The target is a DUF2019 domain-containing protein from Cystobacterineae, and the site is a largely helical surface bordered by loops, including the C-terminal tail. All structures and outcomes here are computed predictions that have not been tested experimentally.

The target sequence is: MIARKFQKATSEELVEEYARAAVDYERALNAADSRTANRAQDRLTEAYRELRNRAAASMLLPLLQSEDEIIRSFVATHALEFAPEHGEPVLLWLAGRPGPHRTPAKYALKAWREGTLKFP

The binder is a nanobody with this starting sequence: EVQLVESGGRLVRTGGSLRLSCAASGSTSSIYNVGWFRQAPGKEREVVALINLEEGYTWHADFVKGRFTISRDNAKNTVYLQMNSLKPEDTAVYYCAAFDVESALLYWGQGTQVTVSS

Numbering runs sequentially along each chain and follows no antibody scheme. Both chains have a Y107, so target residues are always marked as such. At the start, the binder's CDR3 stretches from the target helix bearing N38, Q41 and D42 to target Y107, L117 and K118. CDR1 and CDR2 also meet target Y107, while framework W108 rests against target Y25 and L29. The starting design serves as the running best until a variant outperforms it.

Round 1 makes the mutation L105E, and predicted binding is reduced. This CDR3 leucine lies against target Q41 and F74, whereas the variant cannot be placed reliably on the target. A plausible cost is the partial burial of a carboxylate beside an aromatic ring and near acidic target D42.

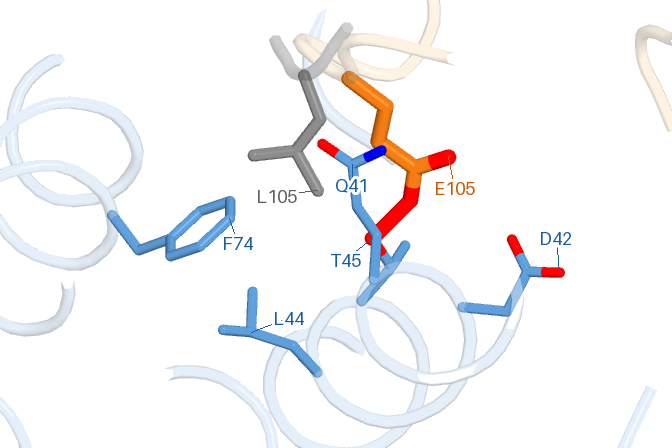
L105E near target Q41, D42 and F74, with the old side chain in gray, the new one in orange and target residues in blue. Only one of the repeated predictions is pictured each time, with dashes for its possible hydrogen bonds; the text counts only contacts that most of the models share.

In round 2, F99K is predicted to weaken binding. The phenylalanine, at the base of CDR3, contacts target Y107 and L117. No dependable structure emerges for the variant, but a flexible, charged side chain is probably a poor substitute for a ring in these nonpolar surroundings.

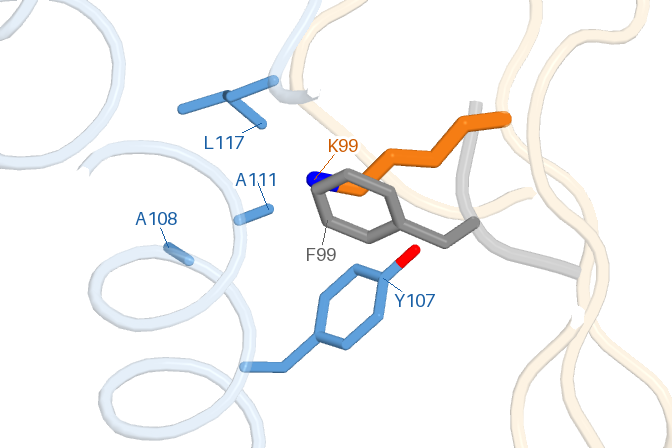
F99K beside target Y107, A108, A111 and L117.

Round 3 pairs V101I with L106E in CDR3, and the variant underperforms in silico. V101 leans on target K118, and the L106 backbone hydrogen-bonds to target Q41. The new contacts are uncertain, so either the extra bulk at 101 or the charge at 106 could be responsible.

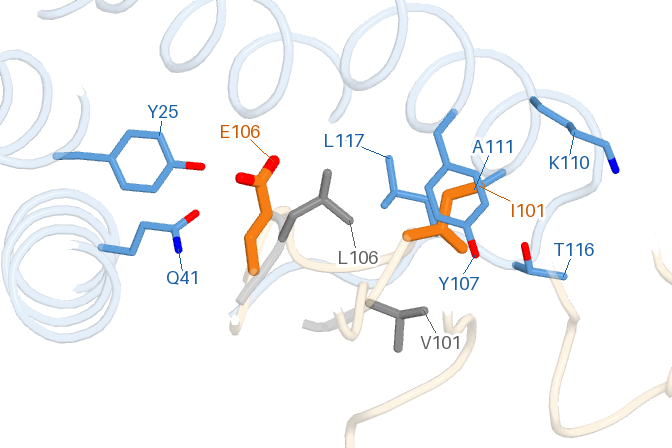
V101I and L106E laid onto the earlier pose, near target Q41, Y107 and L117.

E102W and S103W together, in round 4, are predicted to diminish binding. E102 touches target P120, while S103 sits against target T45 and hydrogen-bonds through its backbone to target H78. Adjacent tryptophans may be too much for this part of CDR3 to accommodate, though the variant's placement is too doubtful to show it.

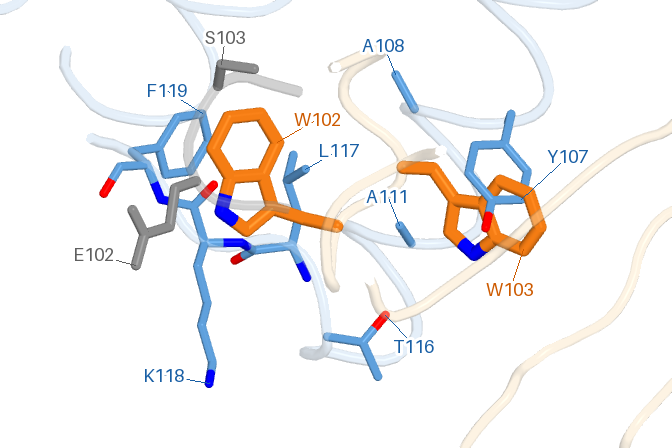
E102W and S103W overlaid on the earlier pose, with target Y107, L117, K118 and F119.

Round 5 combines Y32K and F99Y, a pairing predicted to be damaging. In CDR1, Y32 lies along target K118 and hydrogen-bonds to it, so a lysine could bring like charges together. Tyrosine at 99 adds a hydroxyl to a ring that contacts target Y107 and L117. The variant has no convincing pose, and neither mutation can be singled out.

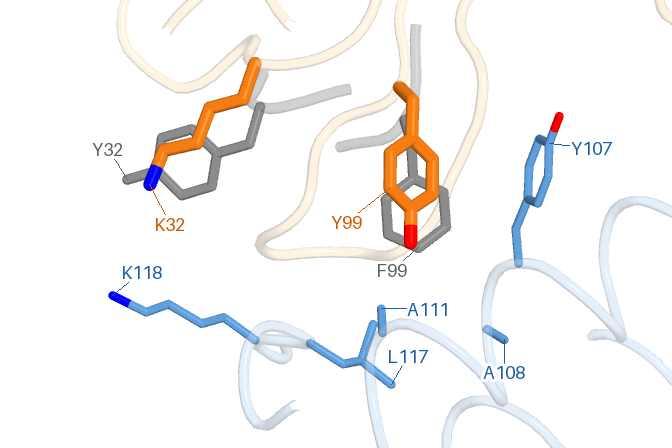
Y32K and F99Y with target Y107, L117 and K118.

With A104V and L106D in round 6, predicted binding is reduced. A104 in CDR3 nestles against target L117, where a branched side chain may need more room. Aspartate could in principle keep the backbone bond from 106 to target Q41, but it adds a charge that needs solvating. The modelled complex is too uncertain to confirm either concern.

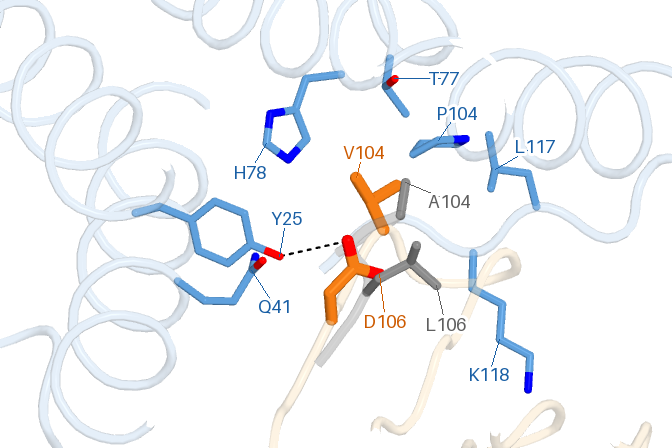
A104V and L106D among target Q41, T77, H78 and L117.

Round 7 tests Y107F in the binder's CDR3, which is predicted to weaken binding. This tyrosine lies across target N38, Q41 and D42 and hydrogen-bonds to the aspartate. Phenylalanine lacks only the hydroxyl, yet the binder no longer docks convincingly, suggesting that the polar contact helps hold the starting arrangement.

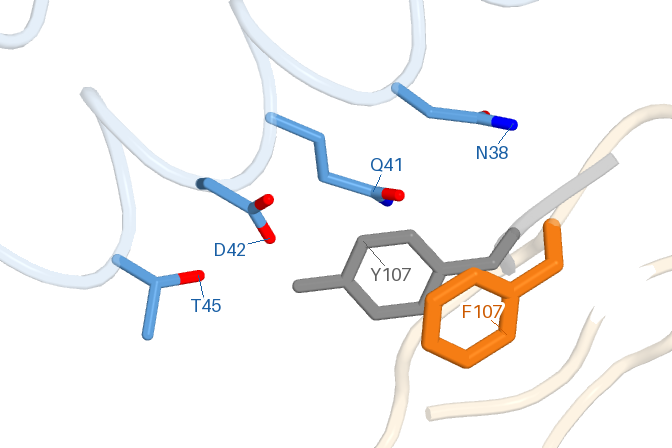
Binder Y107F against target N38, Q41, D42 and T45.

The round 8 variant, Y32F with L105E, underperforms in silico. It removes the hydroxyl beside target K118 and replaces the leucine that meets target Q41 and F74, leaving no trustworthy pose. Since L105E is unfavorable alone, this says little about phenylalanine at 32.

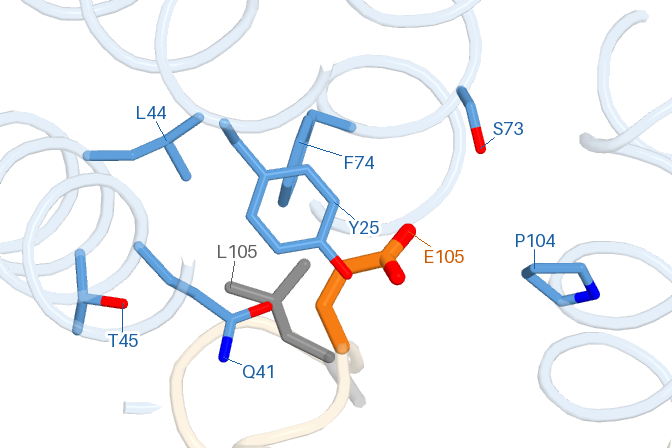
L105E near target Q41, L44, T45 and F74.

In round 9, binder Y107T is predicted to diminish binding. Threonine has a hydroxyl, but is probably too short to cover target N38 and Q41 and reach target D42 as tyrosine does. Its contacts remain unresolved. Taken with round 7, this suggests that neither a ring nor a hydroxyl suffices alone in the starting design.

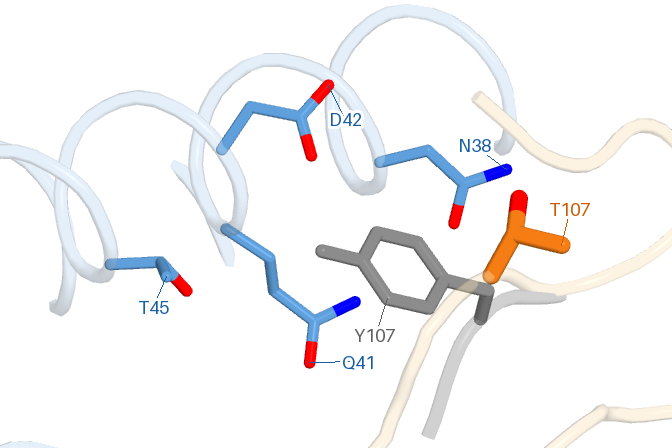
Binder Y107T superimposed on the earlier pose, with target N38, Q41 and D42.

Round 10 makes N33F, which is predicted to boost binding greatly, and this variant becomes the running best. The CDR1 asparagine touches and hydrogen-bonds to target Y107. Phenylalanine gives up that bond but covers both target Y107 and T103, so broad nonpolar contact appears to be worth more here. Next door, Y32 gains hydrogen bonds to target K110 and E114 and a contact with target A111. Meanwhile V47 leaves target T103, and S103 lets go of target T45 and H78.

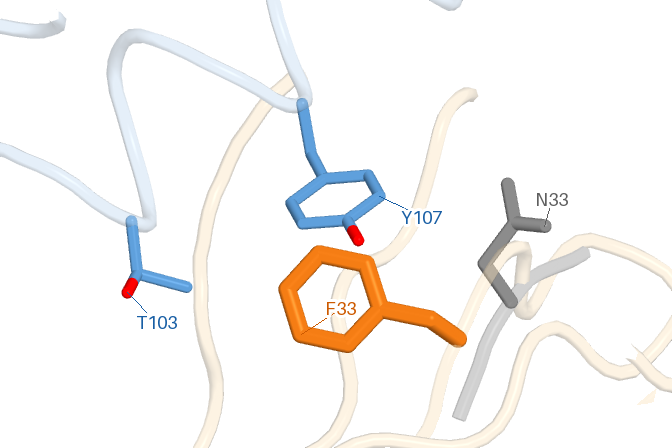
N33F beside target T103 and Y107.

Round 11 adds S103E and L105S; predicted binding is improved, and both are carried forward. S103 by now only grazes target K118 and P120, whereas glutamate forms a salt bridge with target R49. Serine at 105 keeps contact with target Q41 and gives up target F74. The salt bridge is an appealing explanation, but the mutations are not tested separately. Leucine at 105 is evidently dispensable in this setting, so the trouble with L105E may lie in its charge.

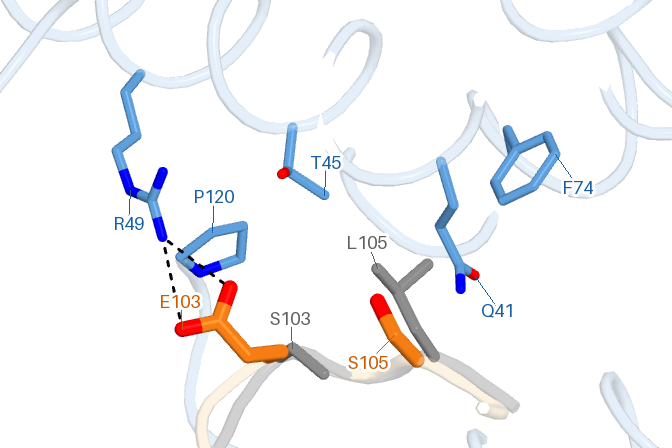
S103E and L105S with target Q41, R49, F74 and P120.

V101Y, in round 12, is predicted to be severely damaging. In the running best, valine rests on target L117 while its backbone hydrogen-bonds to that of target K118. Tyrosine preserves the backbone bond but loses the side-chain contact. A104 also parts from target L117, and framework R45 from target L29. The large ring probably disturbs how CDR3 fits against the target's tail.

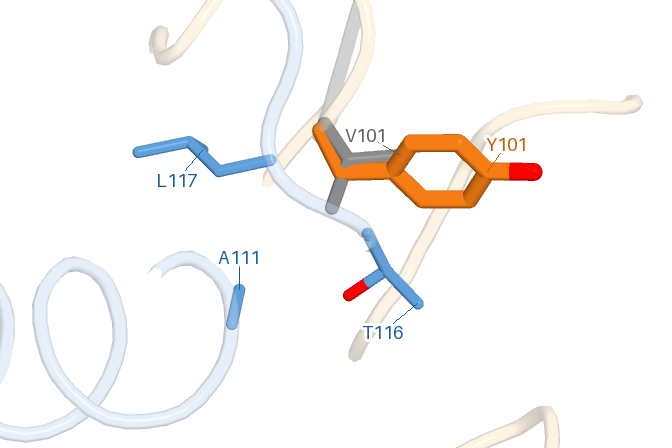
V101Y near target A111, T116 and L117.

Round 13 tries A104W, and predicted binding is sharply reduced. Alanine touches target L117, while tryptophan extends to target T77, H78 and F119 as well. Elsewhere, F99 loses target A108 and R45 loses target L29, although E54 moves clear of the like charge on target E114. The richer local contacts do not explain the result; the indole may wedge the surfaces apart.

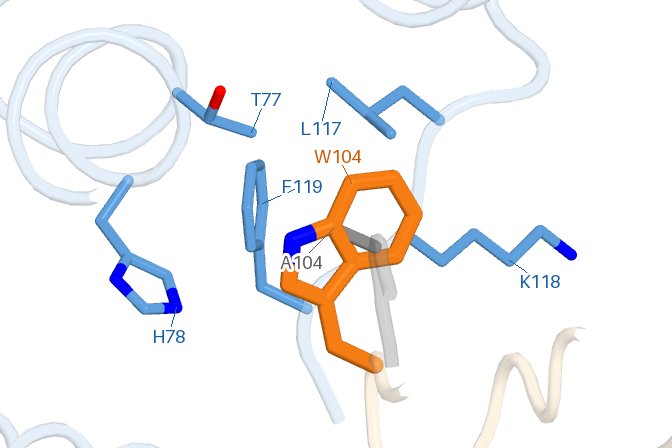
A104W among target T77, H78, L117 and F119.

In round 14, L50E is predicted to strengthen binding and joins the running best. This CDR2 leucine lies against target T103 and Y107. Glutamate stays against the tyrosine, hydrogen-bonds to both residues and forms a salt bridge with target K106. These ready partners probably repay the cost of bringing a charge into the interface. In addition, A104 gains target F119, L106 gains target Y107, and E54 moves away from target E114. Y32 trades target A111 and E114 for target T116.

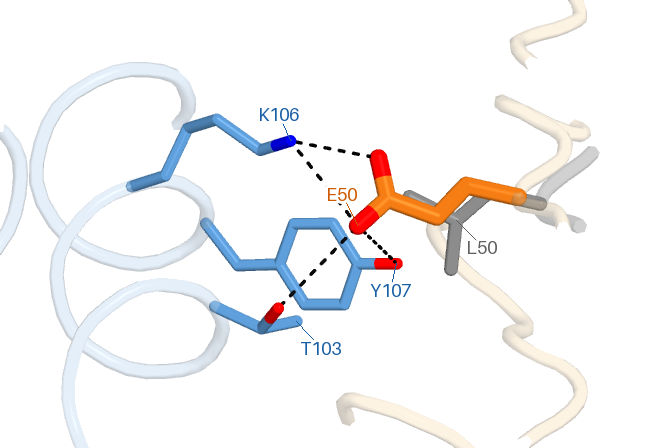
L50E with target T103, K106 and Y107.

Round 15 introduces Y32M, which is predicted to be advantageous and is kept. Where tyrosine sits against target T116, methionine settles on target A111, and a flexible nonpolar chain may fit that small hydrophobic surface more easily. Framework Q110 also gains contact with target S34. The gain comes despite E54 again approaching acidic target E114.

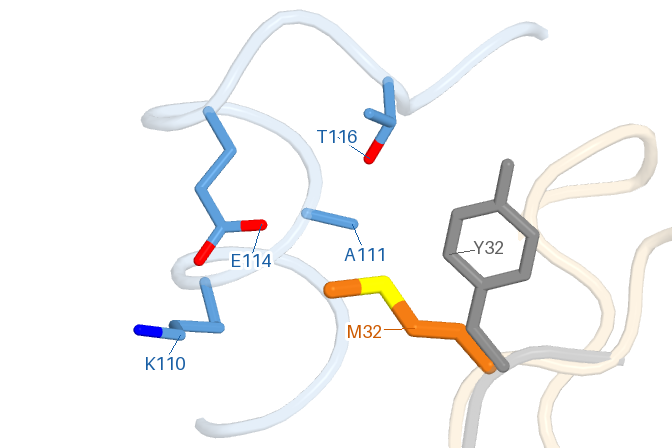
Y32M near target K110, A111, E114 and T116.

With L106H, the round 16 variant underperforms in silico by a wide margin. Histidine retains leucine's backbone bond to target Q41 and its contact with target Y107, and adds target P104. Further off, Y95 reaches target A32, but V101 loses target L117 and Q110 loses target S34 and R35. A rigid, polar ring may seat CDR3 differently, at the expense of contacts on either side.

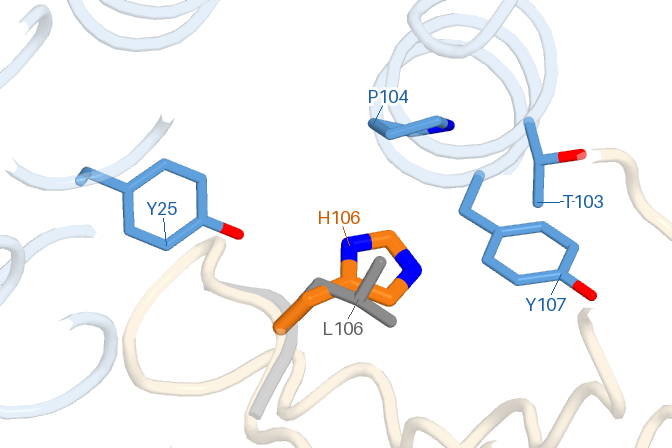
L106H among target Y25, T103, P104 and Y107.

Round 17 combines N52D and L106F, and predicted binding is reduced. In CDR2, N52 only brushes target K110, whereas aspartate makes a salt bridge with it. Phenylalanine at 106 keeps the contacts with target Q41 and Y107 and adds target T103 and P104. Both look reasonable locally, but V101 again comes away from target L117. That echo of round 16 makes the ring a suspect, although the effect of N52D is not isolated.

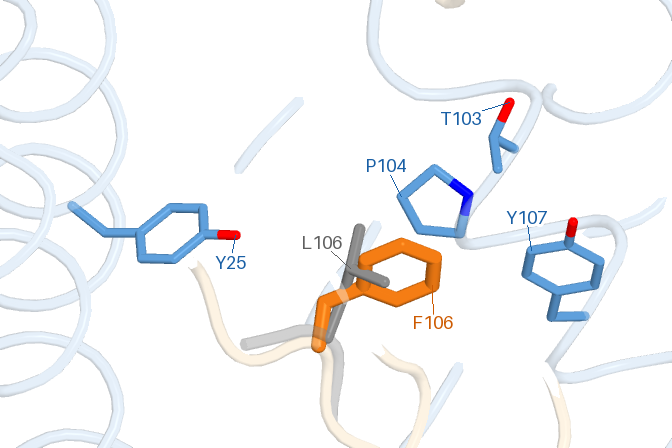
L106F beside target Y25, T103, P104 and Y107.

V34I in round 18 leaves predicted binding essentially unchanged, and the running best keeps its valine. Either residue at this CDR1 position makes only glancing contact with target Y107, so the extra carbon presumably has little to act on.

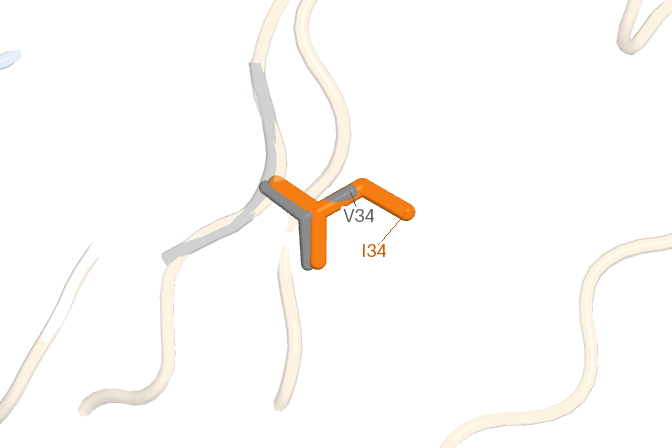
V34I, with no target residue close enough to be drawn.

In round 19, A104S together with L106F is predicted to weaken binding greatly. Alanine meets target L117 and F119, while serine keeps only the former. Phenylalanine holds the backbone bond to target Q41 but exchanges target Y107 for target T103 and P104. In the framework, Y95 gains target A32, while F37 loses target T103 and Q110 loses target S34. A hydroxyl in a nonpolar niche and extra bulk at 106 could each contribute.

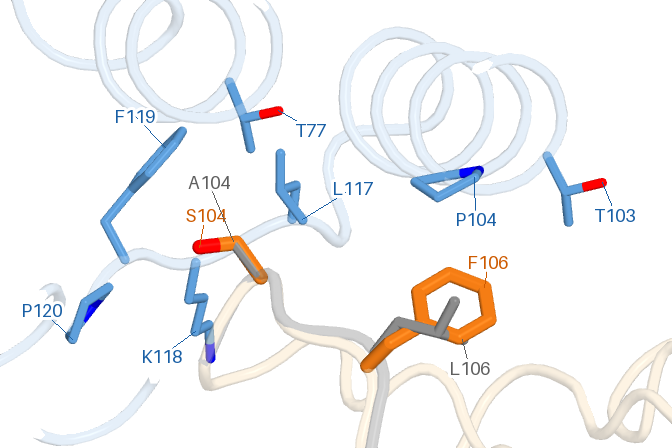
A104S and L106F with target T103, P104, L117 and F119.

The best design overall is the round 15 variant, which carries Y32M, N33F, L50E, S103E and L105S and far outperforms the start in silico.

Its sequence is: EVQLVESGGRLVRTGGSLRLSCAASGSTSSIMFVGWFRQAPGKEREVVAEINLEEGYTWHADFVKGRFTISRDNAKNTVYLQMNSLKPEDTAVYYCAAFDVEEASLYWGQGTQVTVSS

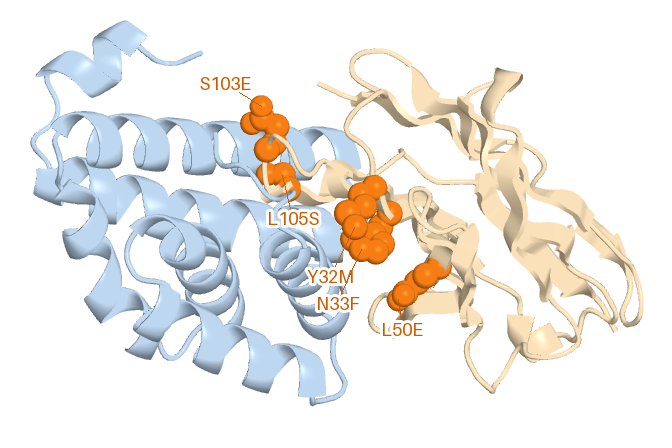
The whole final complex, with the target in pale blue, the binder in pale orange and side chains that differ from the start as orange spheres.

In this confidently modelled complex, F33, E50, F99 and L106 gather around target Y107. The predictions favor phenylalanine at 33, the largest single gain, and keeping phenylalanine at 99 and leucine at 106. Against target L117 and its neighbors they favor compact nonpolar residues, valine at 101 and alanine at 104, with methionine at 32 covering target A111. Framework W108, G109 and Q110 hold the other side of the site, around target Y25, L29, S34 and N38, though they are never varied.

Acidic side chains are favored where a basic partner is available, most clearly E50 with target K106; the unmutated E55 likewise pairs with target K110. E103 and S105 are supported only as a pair, and the bridge to target R49 does not appear among the final contacts. The binder's Y107 is also missing from those contacts, so the case for keeping it rests on the starting design.

The predictions argue against lysine at 99, glutamate at 105, and rings at 101, 104 or 106. Bulky residues can add local contacts while predicted binding falls, often as a neighbor slips off target L117. What this target appears to want is a binder that surrounds its Y107, pairs with its nearby lysines and keeps CDR3 slim enough to lie close against its tail.